Interviewer: A cysteine, flanked in its loop by a histidine and a valine, marks the site on our target, a DUF6129 domain-containing protein from Alphaproteobacteria.

The target sequence is: MTLDEQSLGAISAFLATAELDPAALAELRRRFPGLPLSRCDASDVADETPYRSFERCNLYLLDGRDHCVKLTTDPSCATGVVLASKGAR

The starting minibinder, 66 residues long, is: MRFPYELRNGRWVLVDIDIEEIEEDVYKVRLAIFYVEDGDLYLRLFRFYAKSEEEAIRRAFRLIDN

How do they meet?

Designer: Every structure and binding effect here is inferred by computation rather than observed. The binder's fourth strand pairs with the target strand at Arg39, while its other three strands meet the target loop bearing His67, Cys68 and Val69. Each variant edits the best design so far, called the reference.

Interviewer: On that fourth strand, Leu43 rests against target Leu62 and Val82, and Leu45 against target Leu71. Do Leu43Ile and Leu45Val improve predicted binding?

Designer: No, they make it far worse, and no reliable pose emerges. Both replacements branch next to the backbone and may fit these hydrophobic surfaces poorly, though either could be responsible.

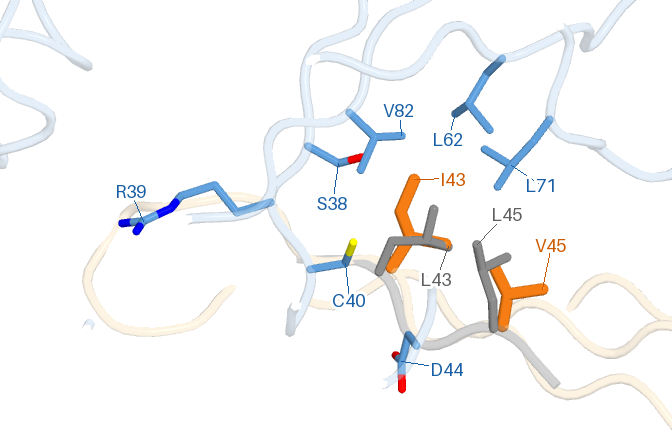
Leu43Ile and Leu45Val laid onto the reference pose near target Leu62, Leu71 and Val82, with old side chains gray, new ones orange and target residues blue. Each close-up shows one of several predicted models, with close polar atoms joined by dashes; the description keeps to bonds found in a majority of the models.

Interviewer: Binder Leu41 touches target Ser38 and, like Leu43, pairs backbones with target Arg39. Describe the change in predicted affinity from Leu41Met with Leu43Ser.

Designer: It falls sharply, again without a dependable pose. A small, polar serine probably cannot cover target Leu62 and Val82, although the methionine may contribute.

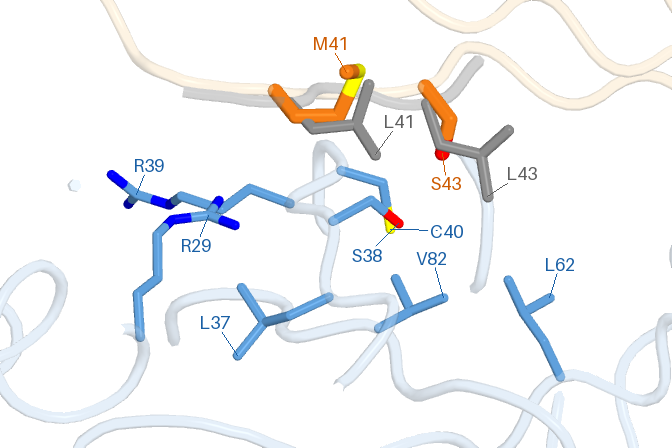
Leu41Met and Leu43Ser laid onto the reference pose near target Ser38, Arg39, Leu62 and Val82.

Interviewer: Binder Arg30 hydrogen-bonds to the target's Val69 backbone and touches its Lys70; binder Asp40 forms a salt bridge with target Arg29. Is binding impaired by Arg30Lys and Asp40Glu?

Designer: No, it's predicted to be preserved, and the reference stays. Lys30 only grazes target Cys68, while Glu40 keeps the bridge. Either the arginine's contacts are dispensable or the glutamate offsets their loss.

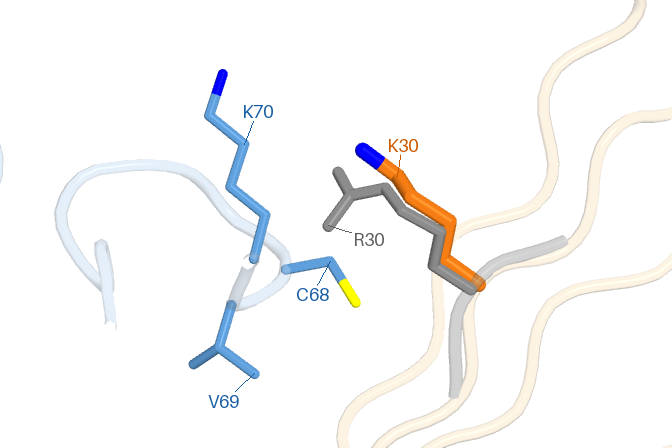
Arg30Lys beside target Cys68, Val69 and Lys70.

Interviewer: Binder Leu14, on the second strand, has no lasting target contact, while Leu41 lies against target Ser38. Do Leu14Arg and Leu41Thr make the association less stable?

Designer: No, the modelled association becomes much more stable, and this variant becomes the reference. Arg14 makes no steady contact and Thr41 keeps the leucine's partners. Binder Arg2 gains hydrogen bonds to the target's Gly64 and Asp66 backbones and leans on its His67. Threonine favors strands and may steady the pairing, but neither edit is isolated.

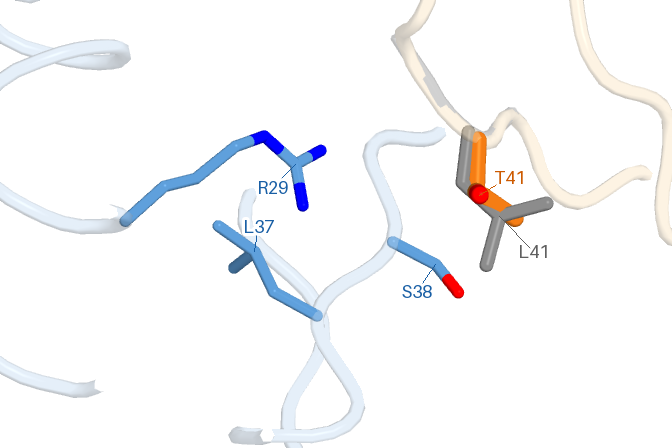
Leu41Thr beside target Arg29, Leu37 and Ser38.

Interviewer: Binder Asp18 touches target Cys68, and Leu45 covers target Leu71. My colleague thinks Asp18Glu with Leu45His binds more poorly than the reference. Is that true?

Designer: Yes, the prediction agrees. Glu18 only brushes the target loop. His45 keeps the leucine's contacts and presses on target Asp44 and Glu48, but binder Leu43 loses target Leu62. The added polar neighbors may not repay that lost hydrophobic packing.

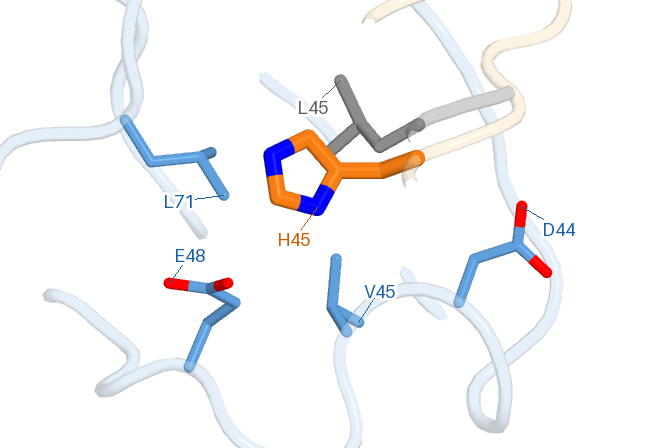
Leu45His among target Asp44, Val45, Glu48 and Leu71.

Interviewer: Binder Asp16 touches target Cys68 and Val69 and hydrogen-bonds to the latter's backbone; Thr41 meets target Ser38. Classify Asp16Phe with Thr41Leu as affinity-enhancing, affinity-reducing or neutral.

Designer: Strongly affinity-reducing, as computed. Leu41 keeps the threonine's contacts. Phe16 touches target Val69 but cannot make the hydrogen bond, and binder Arg2 and Arg30 lose their bonds to the loop too. That polar network probably matters, though giving up threonine may also cost something.

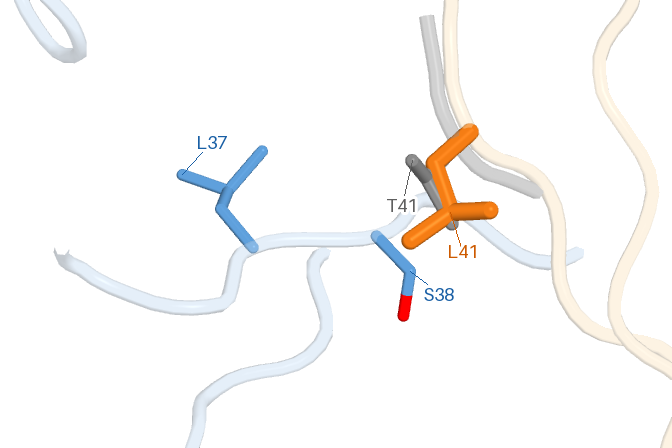
Thr41Leu beside target Leu37 and Ser38.

Interviewer: With binder Asp18 against target Cys68, and Leu43 against target Leu62 and Val82, do Asp18Val and Leu43Met improve binding?

Designer: No, predicted binding is worse. Both positions keep their partners, and Met43 adds target Cys40, but binder Arg2 loses its hold on the loop. The contacts at the edited positions don't explain the decline.

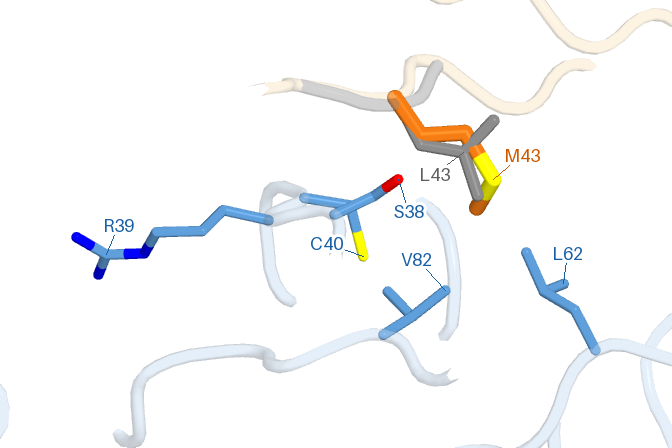
Leu43Met near target Cys40, Leu62 and Val82.

Interviewer: Take binder Asp18 at target Cys68 again, and Thr41 at target Ser38. How does predicted affinity change with Asp18Ser and Thr41Glu?

Designer: It falls steeply. Ser18 still touches the cysteine, and Glu41 hydrogen-bonds to the target serine. However, binder Asp16 loses target Cys68, Arg30 its bond to target Val69, and Leu43 its contact with target Leu62. The interface seems to loosen in both regions.

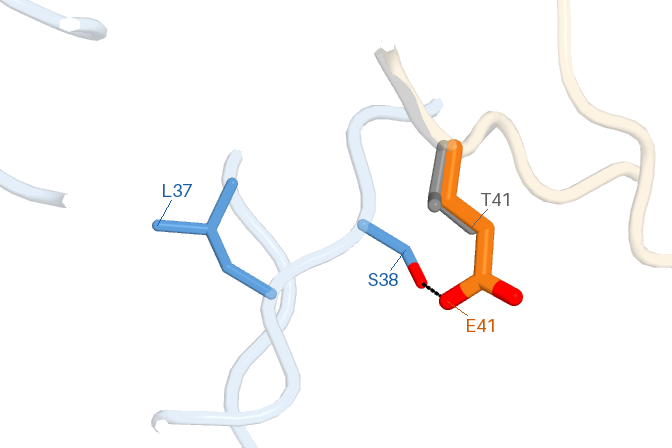
Thr41Glu beside target Leu37 and Ser38.

Interviewer: Binder Arg2 bonds to the target backbone at Gly64 and Asp66, and Asp40 pairs with target Arg29. Is binding impaired by Arg2Tyr and Asp40Asn?

Designer: Yes, it's predicted to be impaired. Tyr2 finds no lasting contact, and Asn40 makes a hydrogen bond in place of the salt bridge. Each edit removes a charged group that had a partner, so either could account for it.

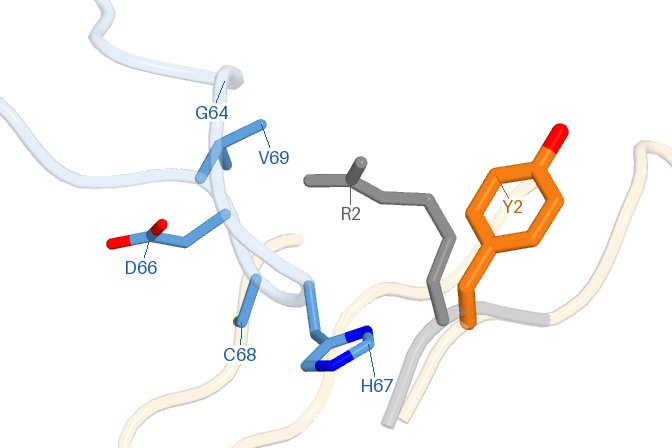
Arg2Tyr near target Gly64, Asp66 and His67.

Interviewer: Binder Asp16 bonds to the target's Val69 backbone, while Glu54, in the binder's helix, has no steady target contact. Do Asp16Leu and Glu54Arg destabilize the association?

Designer: Yes, the modelled association becomes far less stable. Leu16 touches target Val69 without the bond, binder Phe34 loses that valine, and Asp18 loses target Cys68. Arg54 stays off the interface, so the missing aspartate is the likelier cause, though a charge reversal can act indirectly.

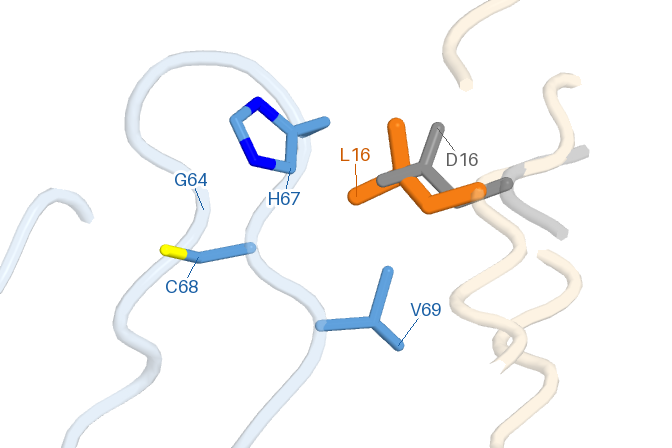
Asp16Leu beside target His67, Cys68 and Val69.

Interviewer: Binder Tyr42 lies against target Arg39, and Leu45 against target Leu71. My colleague expects Tyr42Met with Leu45Ile to bind more poorly. What is your opinion?

Designer: The prediction backs your colleague by a wide margin. Met42 keeps the arginine contact, but Ile45 rests on target Asp44 instead of Leu71, and binder Leu43 loses target Leu62. As with valine earlier, branching near the backbone may suit position 45 poorly.

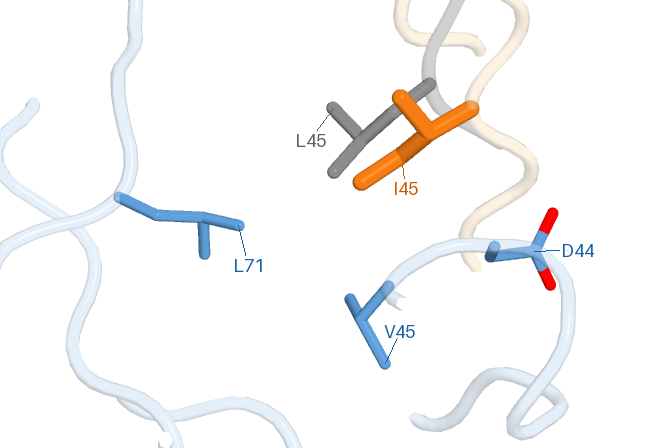
Leu45Ile near target Asp44, Val45 and Leu71.

Interviewer: Binder Ile17 skims target Cys68, and Tyr42 covers target Arg39. How would you classify Ile17Leu with Tyr42Glu?

Designer: Neutral in predicted affinity, so the reference stands. Leu17 still skims the cysteine, and Glu42 hardly reaches the arginine, forming no salt bridge despite its opposite charge. The aromatic ring appears dispensable.

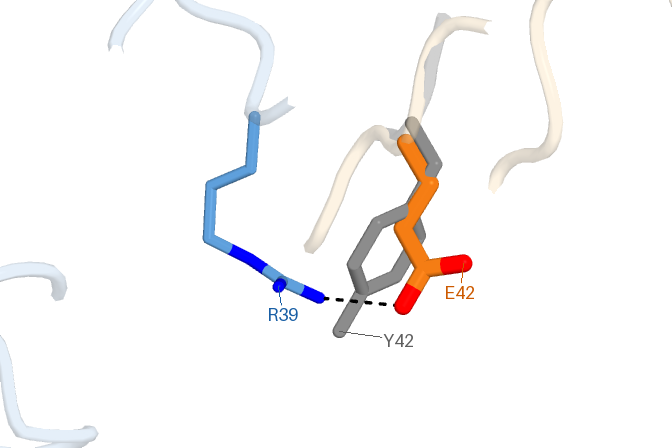
Tyr42Glu beside target Arg39.

Interviewer: Binder Asp40 bridges to target Arg29, and Tyr42 rests on target Arg39. Do Asp40Glu and Tyr42Met together improve binding?

Designer: Yes, predicted binding improves, and both edits enter the reference. Each keeps its partner, while binder Arg2 loses its bond to target Gly64, so the contacts offer no clear explanation. Flexible side chains may settle more comfortably against the two target arginines. Both edits appear earlier in other pairings without a gain, so a pair's outcome is a poor verdict on either member.

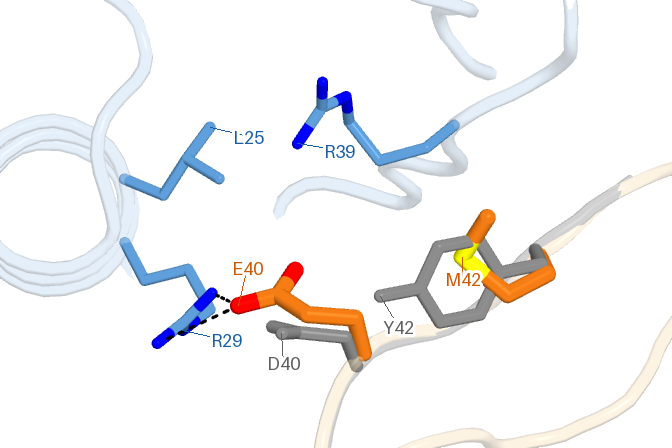
Asp40Glu and Tyr42Met near target Leu25, Arg29 and Arg39.

Interviewer: Ala32, on the binder's third strand, grazes target Val69, whose backbone bonds to binder Asp16. Do Asp16Leu and Ala32Leu make the association less stable?

Designer: Yes, far less stable in the prediction. Leu16 touches the valine without bonding, Leu32 has no steady contact, and binder Arg2 and Arg30 lose hydrogen bonds to the loop. Hydrophobic contact again seems a poor substitute for the aspartate's bond.

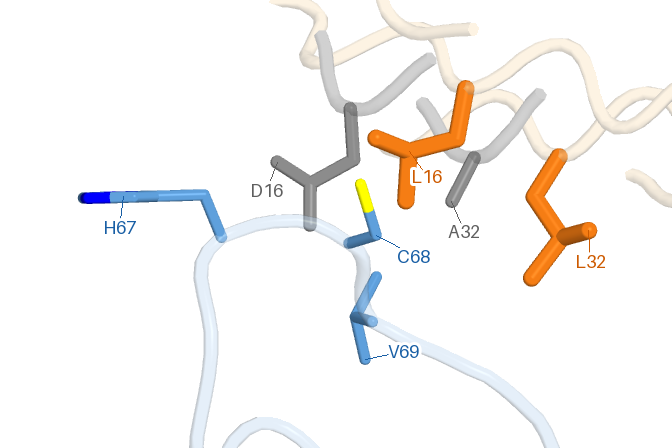
Asp16Leu and Ala32Leu near target His67, Cys68 and Val69.

Interviewer: Suppose Ala32Leu, beside target Val69, comes with Glu53Phe, at a binder helix position lacking steady target contact. Is my colleague right to expect poorer binding?

Designer: Yes, computed binding is much poorer. Phe53 stays off the interface, and Leu32 just brushes target Leu62 and Val69. Binder Leu43 loses target Leu62, and Leu45 its backbone bond to target Asp44. Bulk at 32 may displace the neighboring strand.

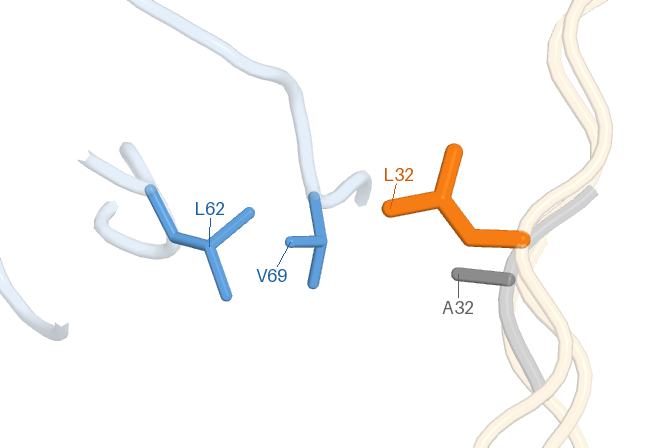
Ala32Leu beside target Leu62 and Val69.

Interviewer: Binder Asp18 meets target Cys68, and Ala32 scarcely reaches target Val69. Classify Asp18Thr with Ala32Ile.

Designer: It's predicted to be strongly affinity-reducing. Thr18 loses the cysteine. Ile32 does sit against the valine, but binder Leu43 and Leu45 suffer the same losses as in the previous variant, which again suggests crowding.

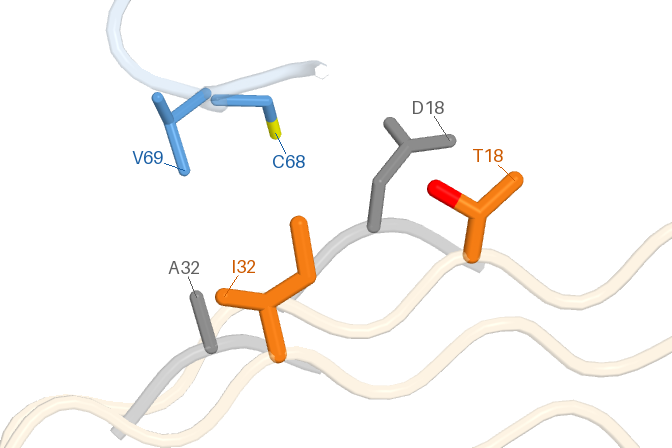
Ala32Ile and Asp18Thr near target Cys68 and Val69.

Interviewer: Binder Met1 pairs backbones with target His67; Arg2 touches that histidine and bonds to the target's Asp66 backbone. Do Met1Lys and Arg2Tyr improve binding?

Designer: No, they make predicted binding far worse. Lys1 has no lasting contact, and Tyr2 touches the histidine without the arginine's bond. Losing both bonds probably loosens the first strand from the target loop.

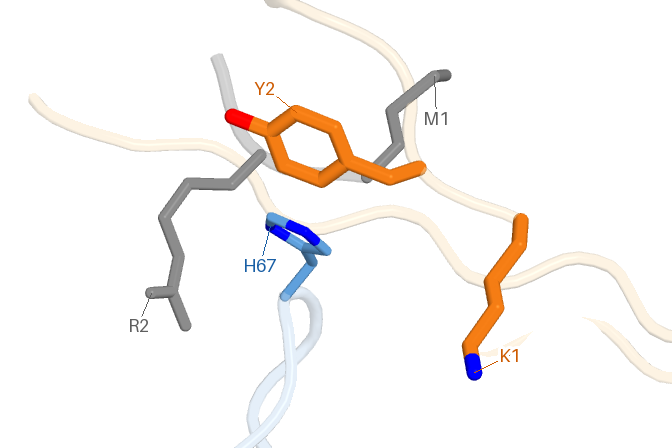
Met1Lys and Arg2Tyr beside target His67, with the old binder laid onto the new pose.

Interviewer: Binder Ala32 lies just within reach of target Val69, and Leu43 covers target Leu62 and Val82. Describe the change in predicted affinity from Ala32Phe with Leu43Trp.

Designer: It falls greatly, with no pose reliable enough to read contacts from. Two large rings on neighboring strands plausibly overfill the space.

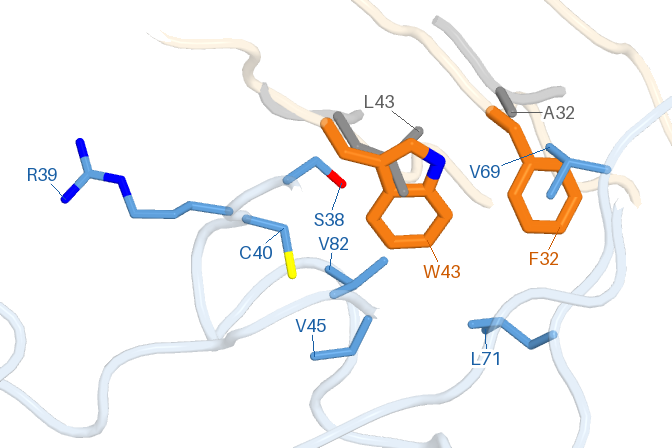
Leu43Trp and Ala32Phe near target Cys40, Val69, Leu71 and Val82.

Interviewer: Which design comes out best overall?

Designer: The one carrying Leu14Arg, Asp40Glu, Leu41Thr and Tyr42Met, which has a confidently modelled interface and is predicted to bind far better than the start.

Its sequence is: MRFPYELRNGRWVRVDIDIEEIEEDVYKVRLAIFYVEDGETMLRLFRFYAKSEEEAIRRAFRLIDN

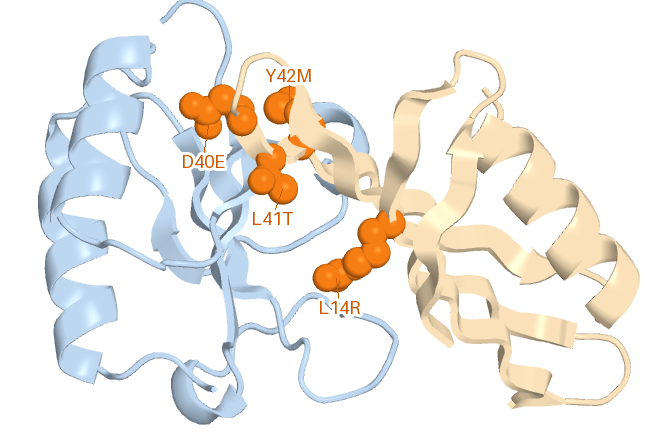
The whole final complex, with the target pale blue, the binder pale orange and side chains that differ from the start as orange spheres.

Interviewer: What does this target want from a binder?

Designer: The edits come in pairs, so single-position preferences are inferences. The predictions favor a strand whose positions 41 and 43 pair with the backbone of target Arg39, with threonine at 41 and leucines at 43 and 45 to cover target Leu62, Val82 and Leu71. They favor an acid at 40 facing target Arg29, best as glutamate alongside methionine at the more tolerant position 42. Binder Arg44 and Arg47 add salt bridges to target Asp44 and Glu48, though no variant tests them.

At the target loop, the predictions favor hydrogen bonds to the backbone, from binder Asp16, Arg2 and the main chain of Met1. Binder Asp18 rests on target Cys68, the untested Phe34 spans target Leu62 and Val69, and position 32 stays small. They disfavor hydrophobic replacements at 16, tyrosine at 2, bulk at 32, and swapping the leucines at 43 and 45, even for close chemical relatives.